# Side-chain swaps in a minibinder against a STAS/SEC14 domain-containing protein

The target was the STAS/SEC14 domain-containing protein of *Micavibrio aeruginosavorus*.

Target sequence: MTNTKEKCVTILPQTEGDLFCARYDGVMNVAEYTDIFIKESDAAIAKYGSIRLLIEFGPNFAGWDDDAAELNFKTVLRQCPFVRKLVYINPSKRTLAKAHMLLPTDLKNNMRMFEAGKIAEAVEWLNRPERTNHKTPAA

Starting binder sequence: ESFRDRMEKIAERMRELREEMPEDGSTGPPRLFKIIMELMDDLIDLIIEEFEDDDDFFEFDFDDDDSPEIRVLIELFRELFDLLFKLDFR

In silico complex, binder last:
């Protein structure tokens, strides 16, 4: 019976245009991460060239299977050049530490976290203009 | 075991790893990928343990005034990132 199992990835209804919003729950596995998050976020990047990204961590989020963690790491490295703004809602300290260490400085200057339940505030912030560095880009 | 001792052990393991790395652009064996990921996890554990109560760290303030310990951790992590990049994108 392939009947109901709690979803690990949900594409959120706030997704619109180049704003891509997803929720993580439970223990992330390779199948849902690949077939839902990667598939749909790659499609959004292909359609719009780059995206604004919101990831909400549900109260039952409990990390990543080992192979899903490896896949997530590779996916973040591949996608981050195409992410202009990033929000985490209810992230763990481990998630925040990884972002500190992995993400390029320009994206980190356009990142923010929000407490659980603050999706409307998060979307409003994502709708604000990006910070760009236009100082002497020629070197 | 102190924070600095743990950091130095990771740095030493990274130096050993560099000597085992294949040439740039080569596909490395899967065990090297696993080792790099484990070292990145060890660095993340150190960061969390050292800065568990530091509100500035968790507000994404990466200015150059970070403590010397944070700057070294960031440099080690970026070195692991560079090694991983050589293995995973070709």
């Amino acid at each position: 019976m392939t009947n109901t199992k709690e979803k690990c990835v949900t594409i959120l209804p706030q997704t619109e245009g180049d704003l891509f919003c997803a929720r993580y729950d439970g223990v992330m596995n390779v199948a849902e991460y690949t077939d839902i998050f990667i598939k749909e976020s790659d499609a959004a990047i292909a359609k719009y060239g780059s995206i604004r990204l919101l990831i909400e961590f549900g109260p039952n989020f409990a990390g990543w299977d080992d192979d899903a963690a490896e896949l997530n790491f590779k996916t973040v490295l591949r996608q981050c050049p195409f992410v202009r703004k990033l929000v985490y809602i209810n992230p763990s300290k481990r998630t925040l530490a990884k972002a500190h260490m992995l993400l390029p400085t320009d994206l980190k200057n356009n990142m923010r976290m929000f407490e659980a339940g603050k999706i409307a505030e998060a979307v409003e912030w994502l709708n604000r203009p990006e910070r760009t560095n236009h100082k002497t880009p020629a070197a | 075991e102190s924070f600095r001792d743990r950091m130095e052990k990771i740095a030493e393991r990274m130096r050993e790893l560099r000597e085992e790395m294949p040439e740039d652009g080569s596909t490395g064996p899967p065990r090297l990928f696993k080792i790099i990921m484990e070292l990145m996890d060890d660095l993340i554990d150190l960061i969390i343990e050292e800065f568990e109560d530091d509100d500035d760290f968790f507000e994404f303030d990466f200015d150059d005034d970070d403590s010397p310990e944070i700057r070294v951790l960031i440099e080690l992590f970026r070195e692991l990132f560079d090694l991983l990049f050589k293995l995973d994108f070709r």

All structures were predicted, and all outcomes were computed from the modelled interface rather than measured.

## Trial 1: I44E+I48Q

The binder swaps I44E+I48Q made predicted binding far weaker than that of the starting design. Both isoleucines lay in the binder's second helix, I44 against target R94, A97 and K98, and I48 against target K93 and R94. The variant could not be placed reliably. Lysine and arginine have long hydrocarbon stems, so the polar replacements may have removed useful hydrophobic cover from this outwardly charged patch.

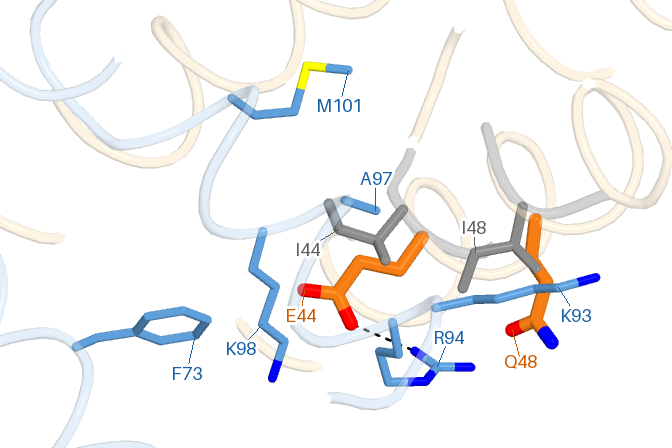
I44E+I48Q near target F73, K93, R94, A97, K98 and M101, with old side chains in gray, new ones in orange and target residues in blue. Dashes in these pictures mark polar contacts in a single prediction; the discussion ignores those that don't recur across predictions.

## Trial 2: F62R

With F62R, predicted affinity was essentially unchanged, and the starting design was retained. The phenylalanine, in the binder's third helix, had rested on target H100, whereas the arginine only grazed target N109 and R131. An aromatic ring therefore appeared dispensable at this position.

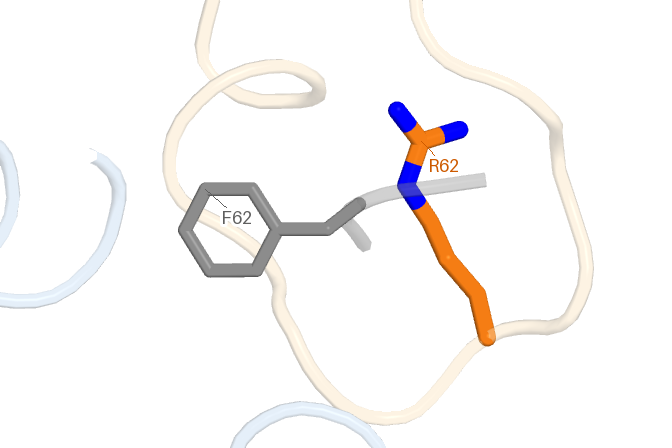
F62R, with the old binder superimposed on the new pose and no target residue near enough to draw.

## Trial 3: F33S+F57Y

F33S+F57Y performed about as well in silico as the starting design and was not adopted. Binder F33, in the second helix, had touched target E70 and K74, while binder F57, in the third, had met target A97 and H100 and formed a backbone hydrogen bond with the latter. Neither replacement held a steady contact. The binder shifted, and new interactions, including a hydrogen bond from its R78 to the backbone of target M101, may have compensated.

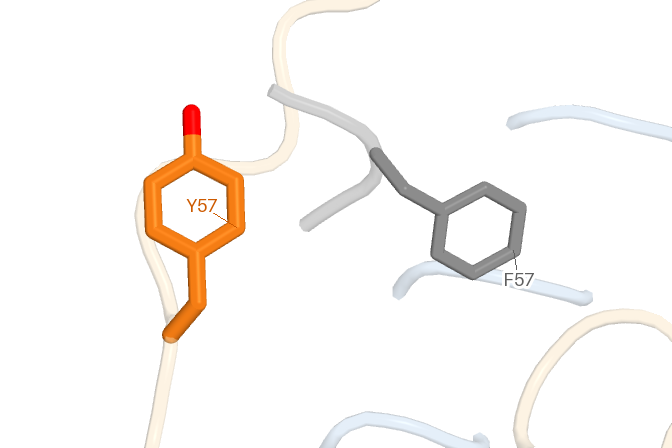
F57Y, with the old binder overlaid on the new pose and no target residue within drawing distance.

## Trial 4: F77P

The swap F77P made no appreciable difference to predicted binding and was set aside. In the binder's fourth helix, F77 had lain against target M101 and L102, but proline only brushed M101. Although proline usually strains a helix, the pose adjusted and binder M40 and L43 reached target M101, perhaps replacing the lost hydrophobic cover.

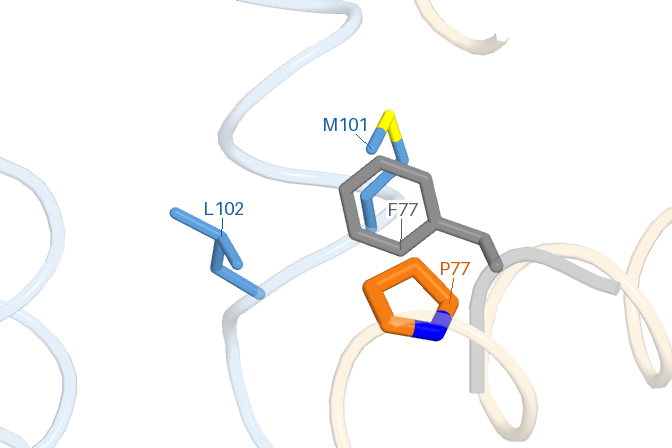
F77P beside target M101 and L102.

## Trial 5: F57M+F58Y

F57M+F58Y left predicted affinity about level, so the starting design stood. In the binder's third helix, position 57 exchanged target A97 and H100 for L96, and position 58 moved from target K93 and L96 to M113. Binder D41 also gained a salt bridge to target K98. Both replacements were large enough to find nonpolar partners, which may explain the tolerance.

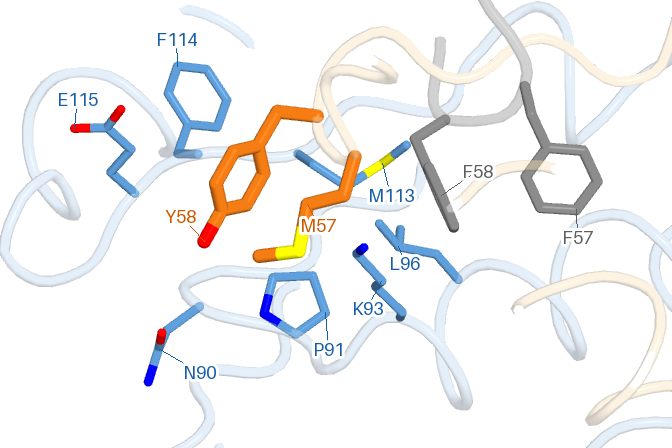
F57M+F58Y near target P91, K93, L96 and M113, with the old binder superimposed on the new pose.

## Trial 6: I44W+I47V

Together, I44W+I47V were expected to reduce affinity sharply. Binder I44 had fitted against target R94, A97 and K98, and I47, one helical turn along, against target M101. No dependable pose emerged for the variant. Tryptophan may have crowded the first site, or the shorter valine may have fallen short of the second, but the trial did not separate these possibilities.

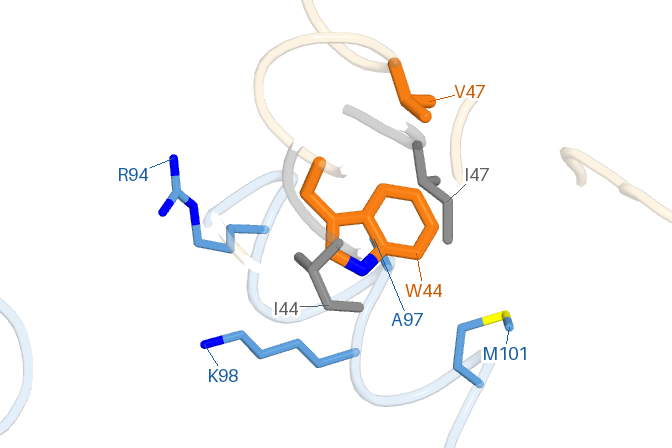
I44W+I47V with target R94, A97, K98 and M101.

## Trial 7: I44M+F57A

The I44M+F57A variant underperformed the starting design in silico by a wide margin. Both original residues had bordered target A97, one from the second helix and one from the third, and the new complex was too uncertain to assign contacts. Methionine preserved hydrophobicity but lacked isoleucine's branched shape, while alanine removed a whole ring. A large loss again accompanied a swap at binder I44, although F57A could also have been responsible.

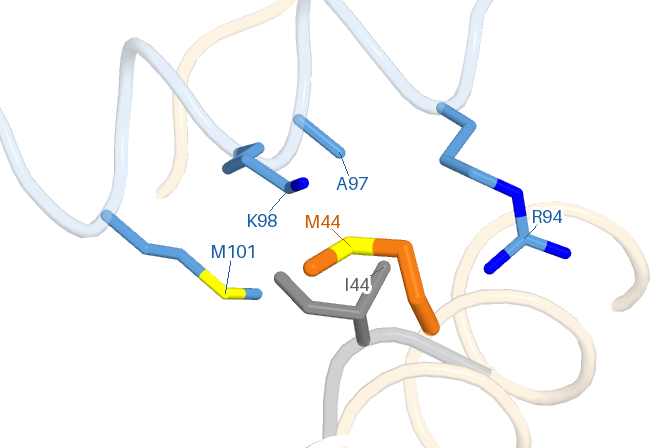
I44M among target R94, A97, K98 and M101.

## Trial 8: I48E+F60N

For I48E+F60N, predicted affinity was much lower. Binder I48 had leaned on target K93 and R94, and binder F60, in the third helix, had covered target L96, A99, H100 and M111. The prediction gave no trustworthy arrangement of the new pair of proteins. Glutamate might seem a natural partner for basic residues, but any attraction was apparently outweighed by lost nonpolar packing at one or both sites.

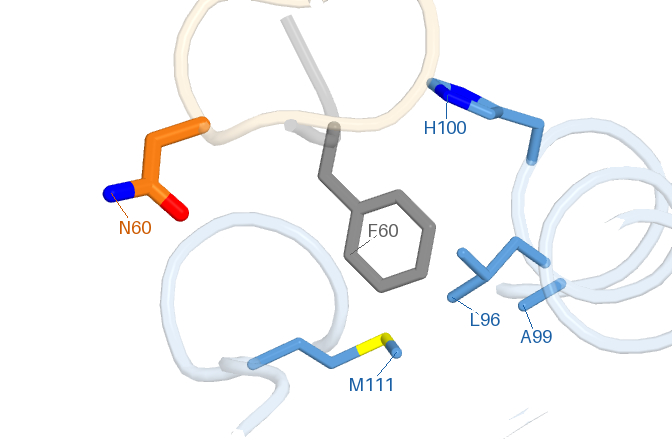
F60N near target L96, A99, H100 and M111, with the variant superimposed on the earlier design's pose.

## Trial 9: F58G+F62H

F58G+F62H was expected to hurt binding. The swaps removed third-helix rings that had met target K93 and L96 (from position 58) and target H100 (from position 62), and the variant's placement was uncertain. Glycine offers no side chain and tends to loosen helices. Since position 62 had already tolerated arginine, F58G was the likelier cause.

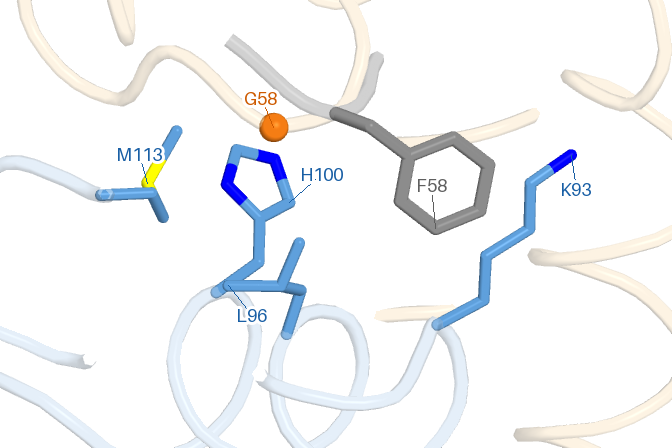
F58G with target K93, L96, H100 and M113.

## Trial 10: F58G+F62G

Predicted binding was weaker with F58G+F62G, and the starting design remained the best design so far. Neither glycine maintained the contacts that the phenylalanines had made with target K93, L96 and H100. Binder F60 also lost target L96, and binder I74 lost target M101. Given the earlier tolerance of tyrosine, the results suggested that position 58 needed bulk, helical stability or both.

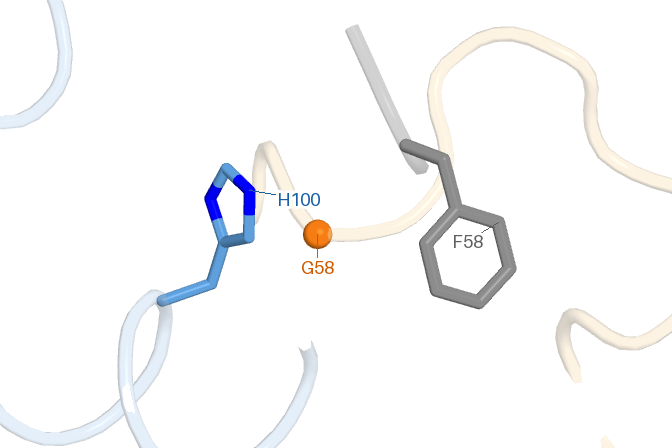
F58G and target H100, with the old binder overlaid on the new pose.

## Trial 11: F33Y+L84W

F33Y+L84W was expected neither to help nor to hurt, and was not carried forward. Binder position 33 gave up its contacts with target E70 and K74. In the fourth helix, tryptophan spread over target F73, K74 and L77, where leucine had reached only F73. The gain and loss may have cancelled, or both may have mattered little.

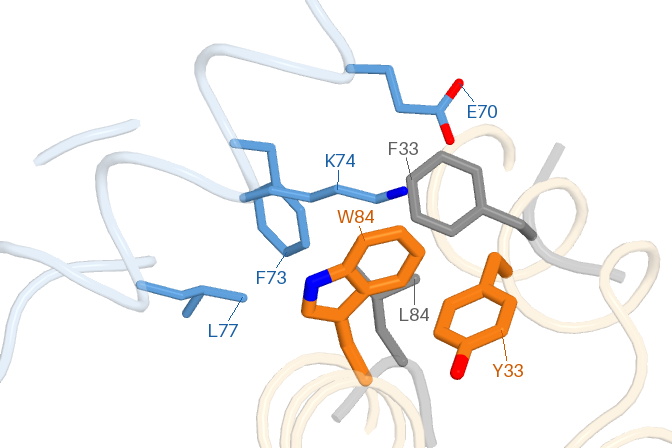
F33Y+L84W beside target E70, F73, K74 and L77.

## Trial 12: I47F+D61Y

I47F+D61Y outperformed the starting design in silico and became the best design so far. Where binder I47 had touched only target M101, phenylalanine spanned A97, H100 and M101. In the third helix, D61 had scarcely reached target H100, and its replacement lay against target R131.

The pose shifted, adding a hydrogen bond from binder D66 to target H100 and packing between binder F77 and target F73, while binder F60 left target L96 and H100. Broader coverage by the ring at position 47 was a plausible source of the gain, but neither swap was tested alone.

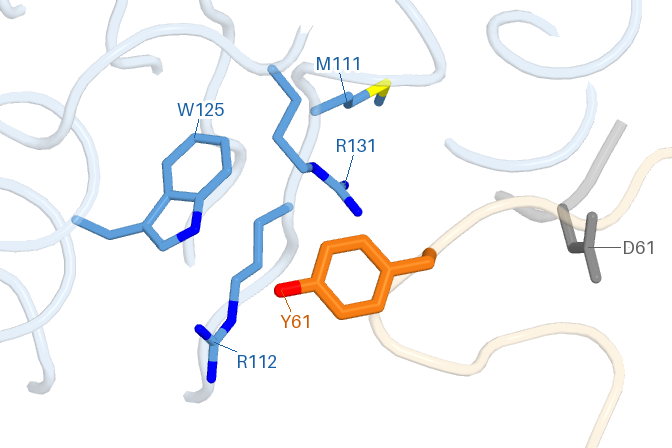
D61Y near target M111, R112, W125 and R131, with the old binder superimposed on the new pose.

## Trial 13: E59Y+L87E

Adding E59Y+L87E to the best design so far lowered predicted affinity. Binder position 59, in the third helix, had no persistent target contact before or after, and position 87, in the fourth, lost only a glancing touch on target K74. The contacts did not explain the decline.

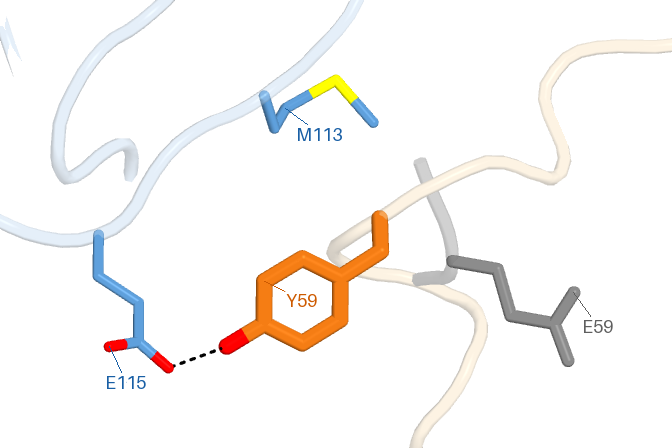
E59Y with target M113 and E115.

## Trial 14: L84F

On its own, L84F underperformed the best design so far in silico. In this background the fourth-helix leucine had rested on target E70, and phenylalanine lay against target F73 and K74 instead. Pairing two aromatic rings can be favorable, but the new packing brought no net benefit here, for reasons the contacts left unclear.

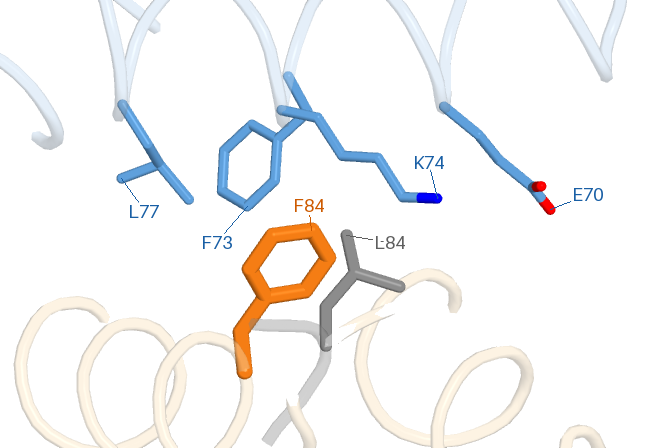
L84F among target E70, F73, K74 and L77.

## Trial 15: I36L

I36L was expected to reduce affinity and was not kept. The second-helix isoleucine had made no lasting contact, and leucine came only just within reach of target F73. Binder F33 and F57 gained contacts, so lost packing on the target was no explanation. The altered branching may instead have disturbed the binder's own core.

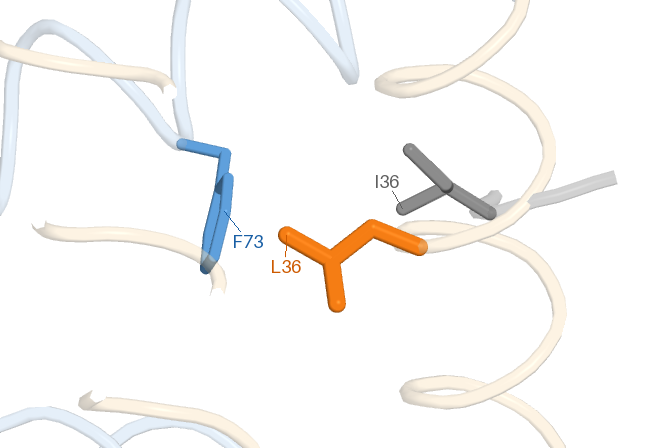
I36L beside target F73.

## Trial 16: F47Y+F85Y

With F47Y+F85Y, predicted binding was comparable to that of the best design so far, which was retained. Tyrosine at binder position 47 preserved the packing on target A97, H100 and M101 and added a hydrogen bond to H100. In the fourth helix, position 85 lost its contact with target L77. A hydroxyl plausibly suited histidine better than it suited leucine, and the two effects may have offset each other.

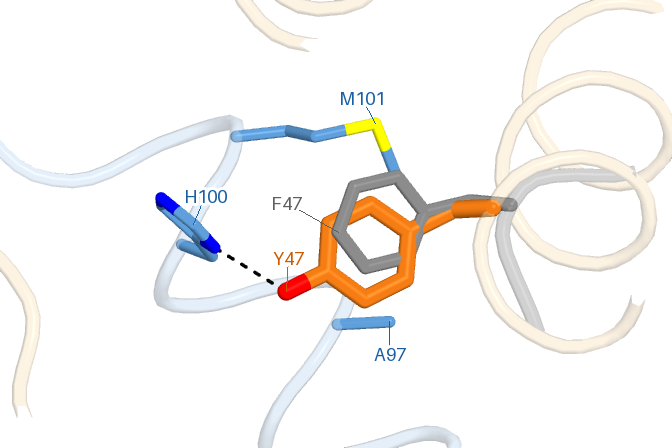
F47Y with target A97, H100 and M101.

## Trial 17: D41L

The single swap D41L made predicted binding far weaker. Aspartate in the binder's second helix had formed a salt bridge with target R94, whereas leucine lay against target F73. With no accompanying swap, the loss could be assigned to this position. It suggested that pairing the arginine's charge was worth much more than an extra hydrophobic contact.

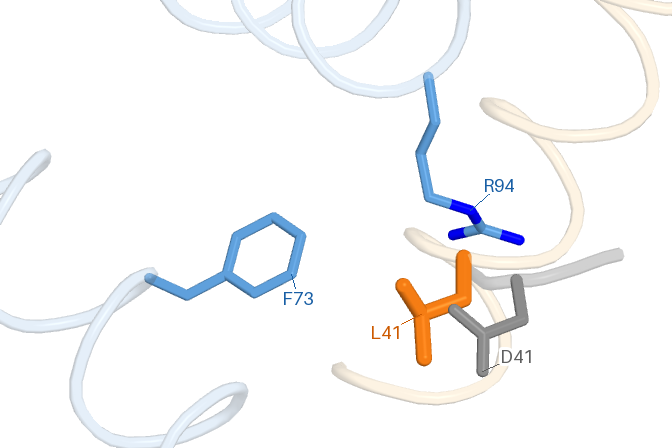
D41L near target F73 and R94.

## Trial 18: Y61M

Predicted affinity was higher with Y61M, which was carried forward alongside I47F. The tyrosine had lain against target R131, but methionine settled on target L96 and H100. Nearby in the third helix, binder D54 gained a salt bridge to target K93 and binder F57 packed against the same lysine, while binder F62 left target K108. The flexible, nonpolar side chain probably fitted this target helix better and helped seat its neighbors.

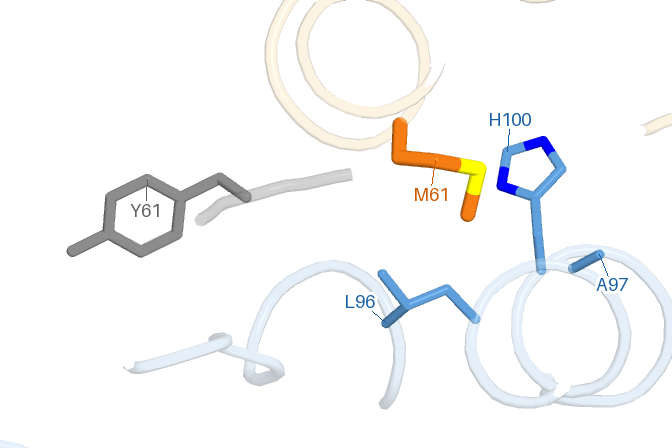
Y61M near target L96, A97 and H100, with the old binder overlaid on the new pose.

## Trial 19: F33I+F81I

F33I+F81I was expected to enhance affinity over the best design so far, and both swaps were kept. Each isoleucine touched less than the ring it replaced: binder position 33 now only skimmed target E70, and position 81, in the fourth helix, retained target F73 but lost L77 and L102. Binder R78 also lost its hydrogen bond to the backbone of target M101.

However, F89 in the binder's terminal loop gained packing on target F73 and K74. The smaller side chains may have allowed that approach, though their separate contributions were not resolved.

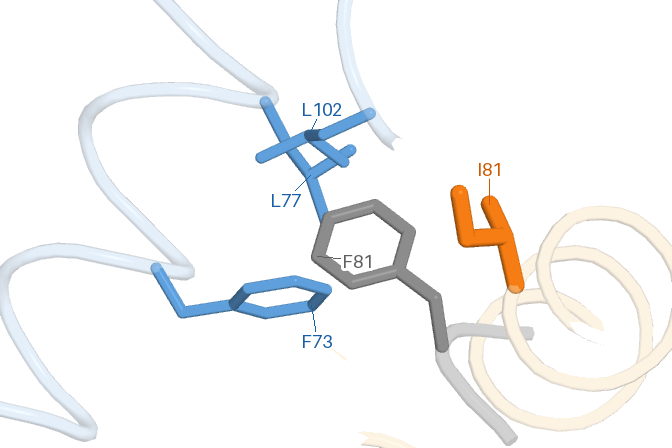
F81I with target F73, L77 and L102.

## The final design and what the target favors

The best design overall came from trial 19 and carried F33I+I47F+D61M+F81I relative to the start. Its predicted binding was far stronger than that of the starting design, and its interface was modelled with confidence.

Final binder sequence: ESFRDRMEKIAERMRELREEMPEDGSTGPPRLIKIIMELMDDLIDLFIEEFEDDDDFFEFMFDDDDSPEIRVLIELFRELIDLLFKLDFR

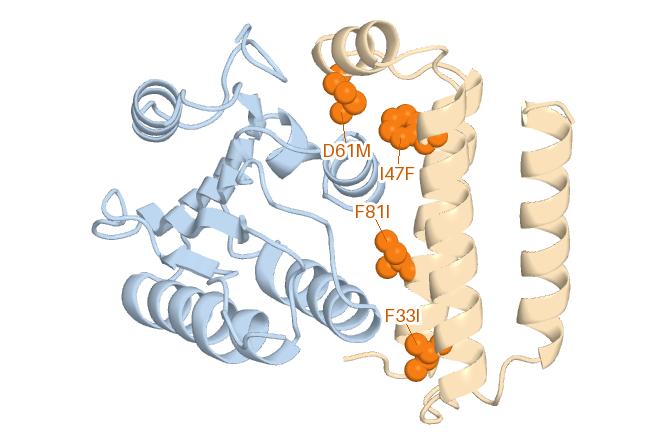
The whole final complex, with the target in pale blue, the binder in pale orange and the side chains that differ from the start as orange spheres.

The predictions favored a binder that met both the charged tips and the hydrocarbon stems of target K93, R94 and K98. Acidic side chains at binder positions 41 and 45 paired with R94, and another at 54 paired with K93, with the direct evidence resting on D41. Binder I44 and I48 covered the stems. Every variant that changed either isoleucine fared far worse, although each carried two swaps.

Along target L96, A97, H100 and M101, the models favored broad nonpolar coverage, supplied by an aromatic ring at binder position 47, methionine at 61, and large side chains at 57, 58 and 60. Position 62 appeared more permissive. Around target F73, K74 and L77, fit seemed to matter more than size: isoleucines at binder positions 33 and 81 were jointly preferred to phenylalanines, leucine was preferred to phenylalanine at 84, and binder F77, F85 and F89 provided aromatic packing.

The predictions argued against removing the acid at binder position 41, and, less directly, against polar or reshaped side chains at 44, polar ones at 48 and 60, and glycine at 58. They also counselled care at positions that scarcely met the target, where even the conservative binder swap I36L lowered predicted affinity.